Client: The target is a bacterial response regulator.

Target sequence: MTRILLVDDDELVRYALAKALRRAGHEVLEAASGEGVPARVEAESIEILITDLVMPDQEGIGLIRELRAVSATLPIIAISGGGRVSGEQYLRMAARLGADATLAKPFDHKELLALVARLAAARD

Starting binder: MDDERDRRLISTLYFLIAQARQYFREGDSEDFERLLELVQQAVDRGIRNERARELVEEFLREVRRNPDDPEKAERLFAEAERELRRILRQ

Here is the predicted structure of the unmutated complex.
Amino acid sequence: MTRILLVDDDELVRYALAKALRRAGHEVLEAASGEGVPARVEAESIEILITDLVMPDQEGIGLIRELRAVSATLPIIAISGGGRVSGEQYLRMAARLGADATLAKPFDHKELLALVARLAAARD
Amino acid sequence: MDDERDRRLISTLYFLIAQARQYFREGDSEDFERLLELVQQAVDRGIRNERARELVEEFLREVRRNPDDPEKAERLFAEAERELRRILRQ
């Protein structure tokens, strides 16, 4: 089982994603923003980070940049959606900044579970 | 700006409905009902797209009215997911 930090400012999506991940047997910690997340990754022994990219002031992109400045290996899943052009641009930027997987909304929660399983296995 | 916020809410509705569908198939009535409550909360945030709002309100009304008809429930889920995806592609 994997310890996951889920970052999303949308409390309904965050609740539903955390529920799906916990039902799959993962331990999930939640954050409503990227503030303080790099410190939490170490302090709470986070093994995978999942972040929505479309948060106020582009916090998701900035978060990936911050994390890659201190960890080349933390698996990061970037989620984006809702906007047509901005969503694609954010996913491309996230990949360039070192996100290990990207997922565009709308998506099925099983797609996220599959990505998590893949990244957890590769980590080993 | 308002279009992007609205599209994010519609994406939220799609995700919640798809997840509720899975819990319905599994017979997990507690989690299913919780997800329907979340769908209602998302609608209550004020979706400006009238088509999406009416679609989801009708979905909630029909799913709740037909709790013991799994074939109808599957059709309601399929229609809601298909229409929300169509709206998001526009």

Consultant: All structures and binding effects here are computed rather than measured.

Client: What does Q19N+Y23F do?

Consultant: In the binder's first helix, Gln19 touches the target's Ala16 and His109, hydrogen-bonding to the alanine's backbone, while Tyr23 lies against target Lys19 and Arg23. The pair brings a large predicted loss. Both new side chains contact His109 instead, so giving up the old contacts may be costly, though either mutation could be responsible.

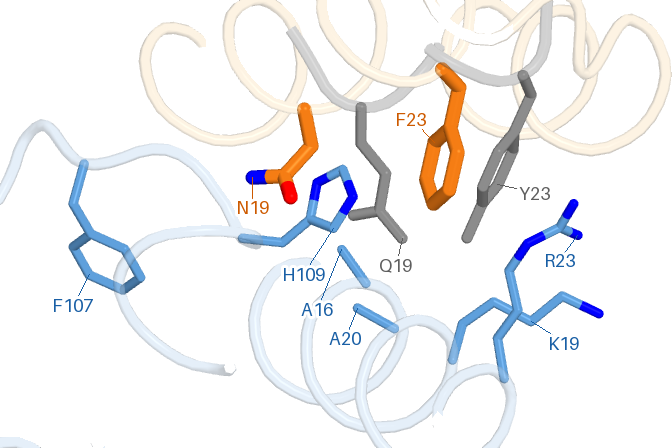
Q19N+Y23F near target Ala16, Lys19, Arg23 and His109, with old side chains gray, new ones orange and target residues blue. Throughout, dashed lines are the polar contacts of just the one model drawn; a bond that most other predictions lack is treated as absent in the text.

Client: And Y23F+Q41R?

Consultant: Tyr23 again loses its hydroxyl, and Gln41, in the second helix, rests on target Leu12. This variant ranks worse. Arg41 adds a salt bridge to target Glu11, but Phe23 keeps only Arg23, and binder Gln19 leaves target Ala16. Those losses may outweigh the bridge.

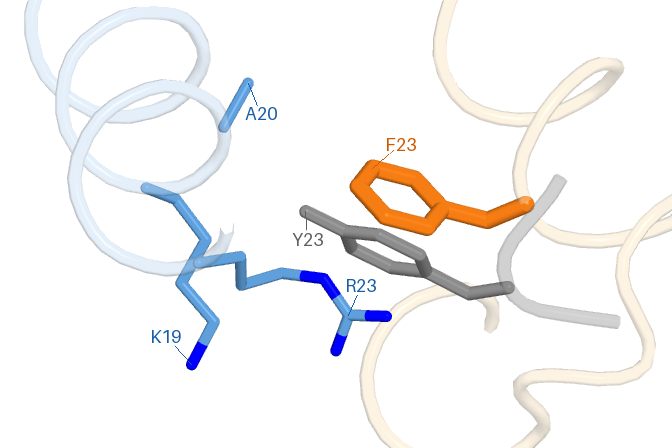
Y23F beside target Lys19, Ala20 and Arg23.

Client: What about E26Q+L38F?

Consultant: Binder Glu26 forms a salt bridge with target Arg23, and Leu38 sits against target Tyr15. The mutations are predicted to weaken binding. Phe38 reaches Leu12 as well as Tyr15, but neutral Gln26 only grazes Arg23. Extra packing may not repay the lost charge pairing.

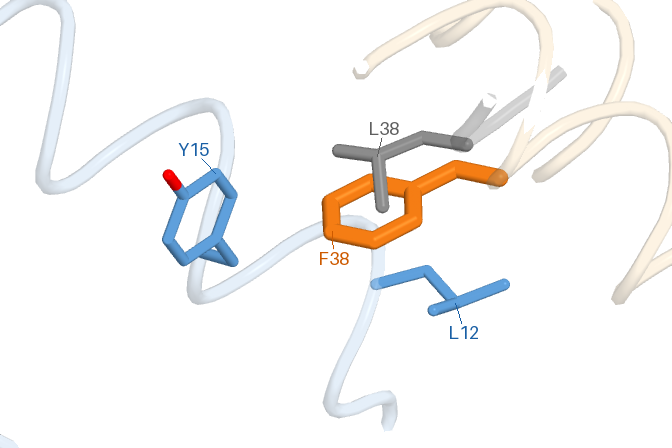
L38F with target Leu12 and Tyr15.

Client: How does R7H+D28Q fare?

Consultant: Binder Arg7 hydrogen-bonds to the target's Gly82 backbone and leans on Arg84 despite their like charges; Asp28, in a loop, pairs with target Arg23. I expect a weaker binder. His7 keeps the hydrogen bond and settles against Gly82 and Gly83, while Gln28 touches Arg23 without a salt bridge. Relieving the repulsion apparently fails to cover the losses.

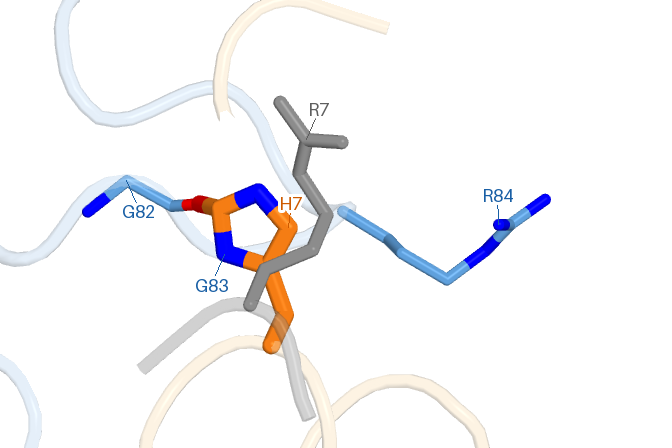
R7H near target Gly82, Gly83 and Arg84.

Client: What happens with L16Q+L38M?

Consultant: Binder Leu16 only brushes target Leu12 and Ala16, and Leu38 contacts Tyr15. The variant ranks far worse. It has no reliable predicted pose, so its contacts cannot be read. Polar glutamine might disturb a hydrophobic patch or the binder's own packing, but that is conjecture.

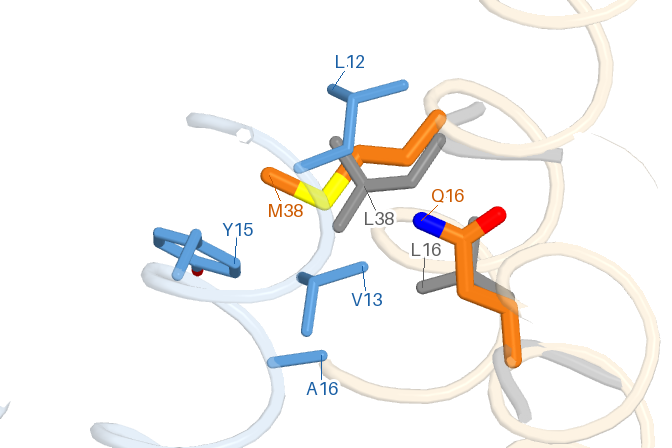
L16Q+L38M laid onto the earlier design's pose, near target Leu12, Val13, Tyr15 and Ala16.

Client: How about Y23F+L88A?

Consultant: Tyr23 lies along target Lys19 and Arg23, and Leu88, in the fourth helix, meets target Pro106. The result is a predicted loss. Both replacements keep those partners, so the contacts explain little, although binder Gln19 loses its hydrogen bond to target Ala16.

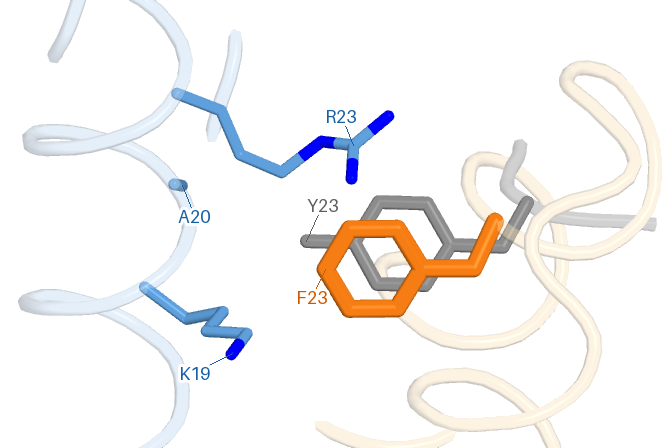
Y23F alongside target Lys19, Ala20 and Arg23.

Client: And T12N+Y23D?

Consultant: Binder Thr12 hydrogen-bonds to target Asp10 and touches Val13, while Tyr23 covers Lys19 and Arg23. This is expected to reduce affinity sharply. Yet Asn12 retains its partners, and Asp23 forms salt bridges with both basic residues. Charge pairing may be a poor substitute for tyrosine's broad ring, though Asn12 could also contribute.

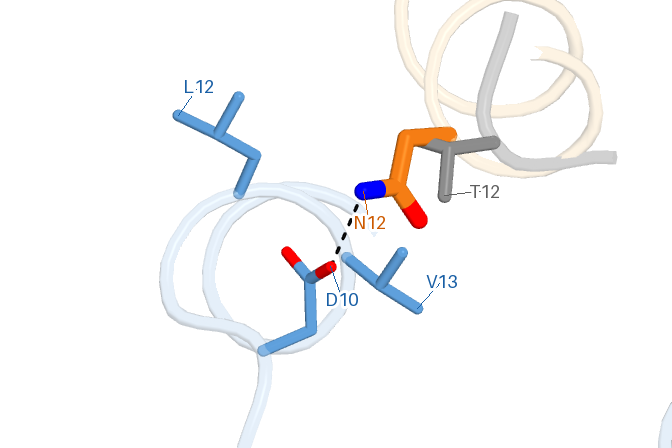
T12N with target Asp10, Leu12 and Val13.

Client: What does Y14F+R85W give?

Consultant: Binder Tyr14 rests on target Pro106, which binder Arg85 hardly reaches. The variant ranks worse. Both new rings contact the proline, normally a good partner for aromatics, but binder Gln19 trades target Ala16 for a hydrogen bond to His109. The cause is unclear.

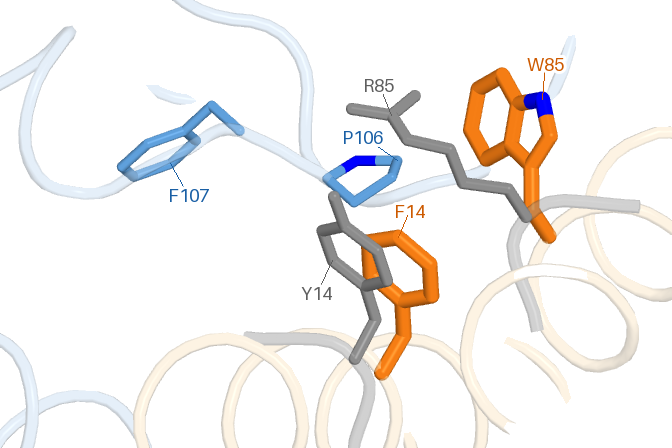
Y14F+R85W beside target Pro106 and Phe107.

Client: What about Y23I+Q90E?

Consultant: Tyr23 contacts target Lys19 and Arg23, and the backbone of the binder's terminal Gln90 hydrogen-bonds to target Arg84. The pair is predicted to weaken binding. Glu90 keeps that bond, whereas Ile23 loses Lys19. Every replacement of Tyr23 so far accompanies a loss, suggesting tyrosine suits this position, though it never changes alone.

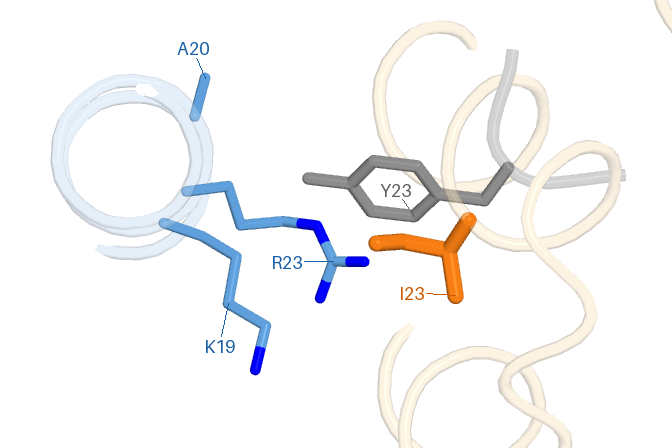
Y23I near target Lys19, Ala20 and Arg23.

Client: How does A18R+E26A do?

Consultant: Binder Ala18 makes glancing contact with target His109, and Glu26 pairs with Arg23. The prediction is a weaker binder. Arg18 finds a salt bridge to target Asp108, but Ala26 has no lasting contact. As with E26Q, removing the acid may cost more than the other mutation supplies.

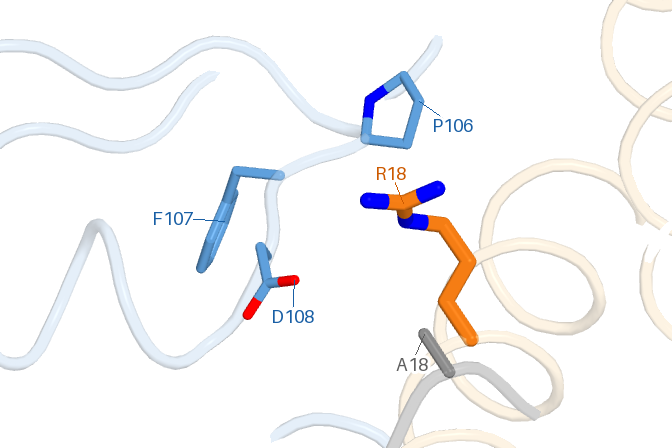
A18R with target Pro106, Phe107 and Asp108.

Client: And A18V+Q22G?

Consultant: Ala18 sits at the edge of target His109, and binder Gln22 presses against it. This variant ranks better and becomes the running best, replacing the starting design. Val18 lands on target Pro106, while Gly22 only skims Asp108 and His109. Binder Phe15 shifts from target Ala16 and His109 toward Val13 and Pro106. Added hydrophobic bulk at 18 and room at 22 plausibly let the helix reseat, but their contributions cannot be separated.

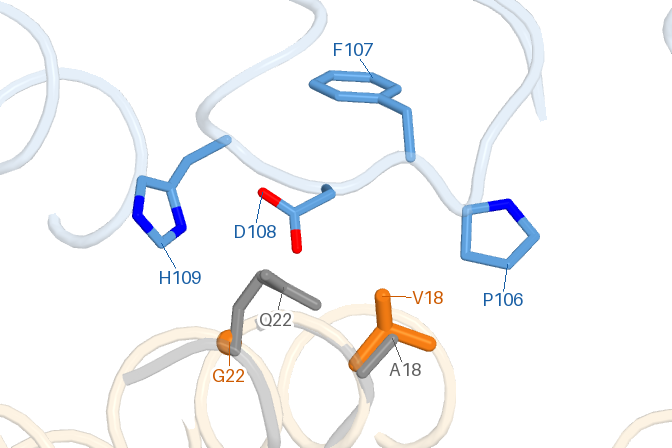
A18V+Q22G near target Pro106, Phe107, Asp108 and His109, with the old binder laid onto the new pose.

Client: On that background, what does Q19N+R45K do?

Consultant: Binder Gln19 now hydrogen-bonds to the backbone of target Phe107 and His109, and to the histidine's side chain. Arg45 pairs with target Asp10 and Glu11 and touches Leu12. The mutations are expected to enhance affinity, and both join the running best. Asn19 preserves the hydrogen bonds and adds contact with Asp108; Lys45 keeps Glu11 and Leu12 but drops Asp10. The shorter amide may suit the reseated helix. Q19N earlier accompanies a large loss, so its surroundings or partner mutation seem to matter.

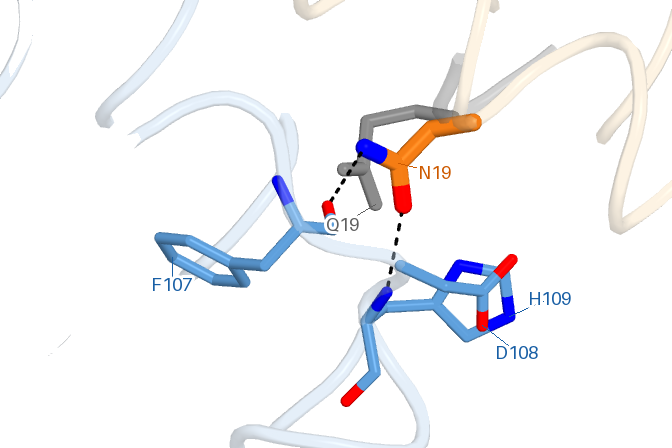
Q19N beside target Phe107, Asp108 and His109.

Client: What about D31Y+Q41L?

Consultant: Binder Asp31 forms salt bridges with target Lys19 and Arg23, and Gln41 touches Leu12. Predicted binding is about unchanged, so the running best stays. Tyr31 lies against the same basic residues, and Leu41 stays on Leu12. Packing may substitute for charge here, or the mutations may offset each other.

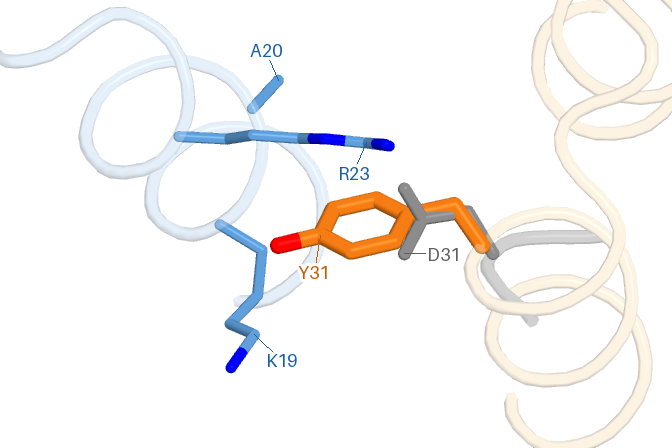
D31Y with target Lys19, Ala20 and Arg23.

Client: And N19Q+L88A?

Consultant: Binder Asn19 engages target Phe107, Asp108 and His109, while Leu88 no longer has a consistent target contact. This is a predicted loss. Gln19 keeps the backbone hydrogen bonds but loses Asp108 and the bond to the His109 side chain, and Ala88 stays clear of the target. The longer amide is the likelier cause, although Ala88 could affect the fold.

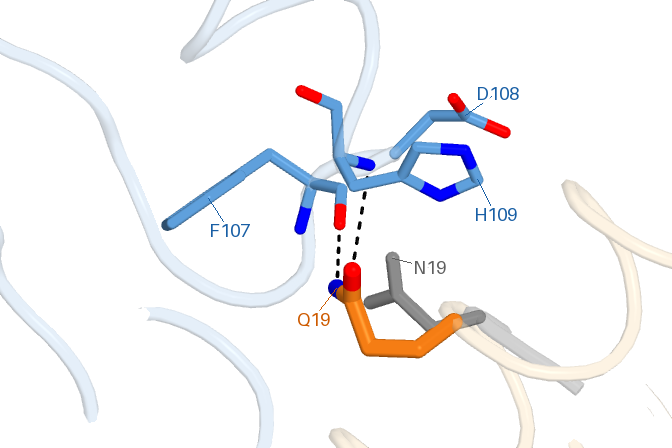
N19Q near target Phe107, Asp108 and His109.

Client: How does E4V+Y14F fare?

Consultant: Binder Glu4 scarcely reaches target Arg84, and Tyr14 rests on Pro106. The variant ranks about level and is not kept. Val4 makes no lasting contact, and binder Asp3 and Arg7 lose Arg84. Phe14 still covers the proline, suggesting that the ring matters more than the hydroxyl.

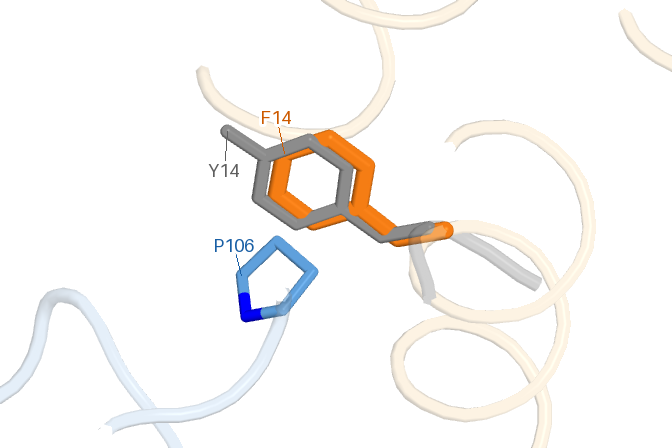
Y14F against target Pro106.

Client: What happens with R7M+D28G?

Consultant: Binder Arg7 leans on target Arg84, and Asp28 pairs with Arg23. The mutations are expected to reduce affinity. Met7 moves to target Gly83, and Gly28 loses touch with the target. As with R7H+D28Q, both the Arg84 packing and the salt bridge disappear, and either could explain the result.

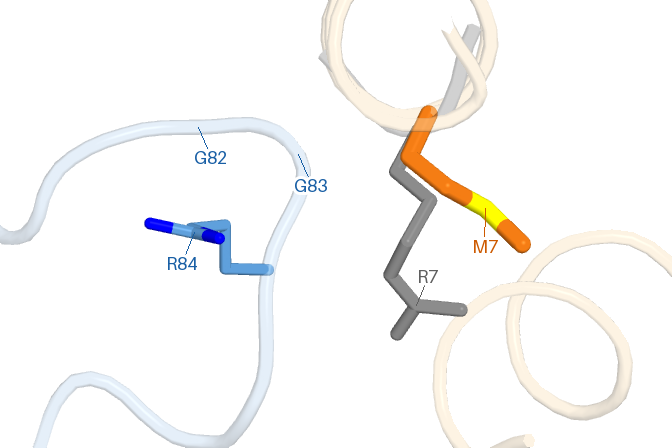
R7M beside target Gly82, Gly83 and Arg84.

Client: What about F15I+L35V?

Consultant: Binder Phe15 nestles among target Val13, Leu17, Lys105, Pro106 and Phe107, while Leu35 just brushes Ala16. The variant is expected to be a much weaker binder. Ile15 retains only Val13 and Lys105, and Val35 makes no lasting contact. Binder Val18 also loses Pro106, and Asn19 loses Phe107 and Asp108. The aromatic ring probably fills this pocket and positions its neighbors in a way isoleucine cannot.

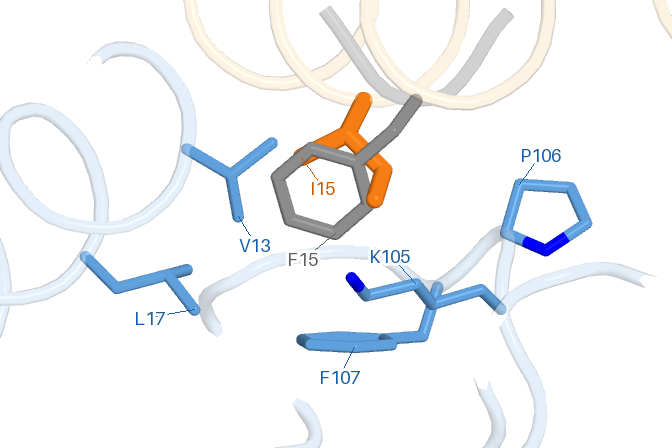
F15I among target Val13, Leu17, Lys105, Pro106 and Phe107.

Client: And N19Q+F24Y?

Consultant: Binder Asn19 contacts target Phe107, Asp108 and His109; Phe24 stays off the target. The variant ranks worse. Gln19 keeps only its backbone hydrogen bonds, and Tyr24 also stays clear. Glutamine again accompanies a loss beside a different noncontacting mutation, strengthening the case for asparagine in this pose.

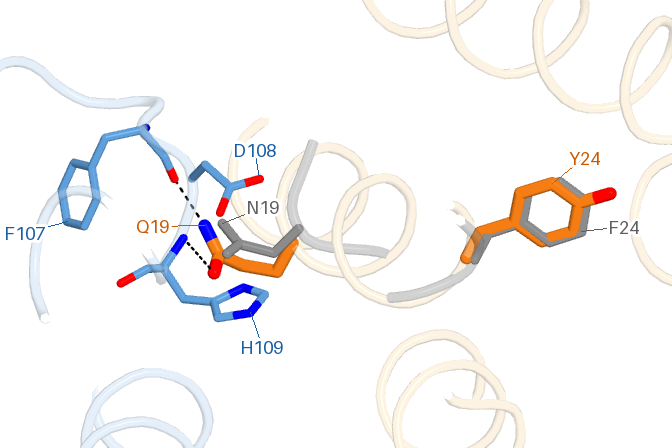
N19Q+F24Y with target Phe107, Asp108 and His109.

Client: Which design is best overall?

Consultant: The one carrying A18V+Q19N+Q22G+R45K. It ranks far better than the start, and its interface is confidently predicted.

Final binder: MDDERDRRLISTLYFLIVNARGYFREGDSEDFERLLELVQQAVDKGIRNERARELVEEFLREVRRNPDDPEKAERLFAEAERELRRILRQ

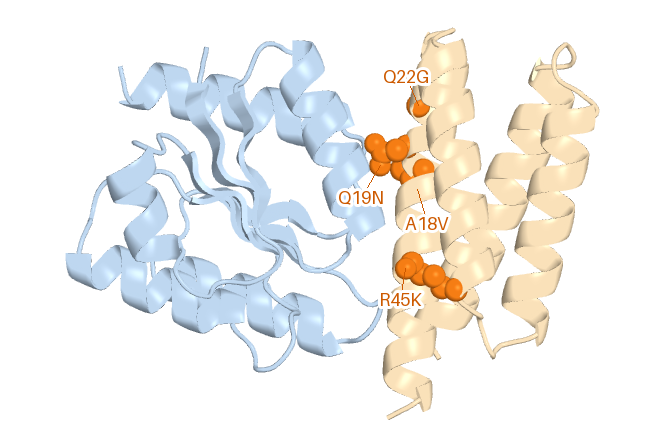
The final complex, with the target pale blue, the binder pale orange and side chains that differ from the start as orange spheres.

Client: So what does this target want from a binder?

Consultant: The predictions favor a first helix with a hydrophobic center. Binder Phe15 fills the pocket bounded by target Val13, Leu17 and Lys105 through Phe107, while an aromatic at 14 and valine at 18 cover Pro106. With glycine at 22, a short amide at 19 hydrogen-bonds to the target's Phe107–His109 loop edge. Binder Leu16 and Leu38 cover target Leu12, Tyr15 and Ala16, and Tyr23 now rests on His109.

Around that center, the favored design matches charges: binder Arg8 with target Asp9, Lys45 with Glu11, Asp28 with Arg23, and Glu26 now with Lys110. Binder Thr12 hydrogen-bonds to target Asp10. Positions 4, 31 and 41 appear more tolerant.

The predictions argue against shrinking Phe15, lengthening Asn19 in this pose, replacing Tyr23, making Leu16 polar or removing the acids at 26 and 28, though each inference rests on paired mutations. They also caution against chasing salt bridges at the expense of existing contacts, since several variants gain one and still rank worse.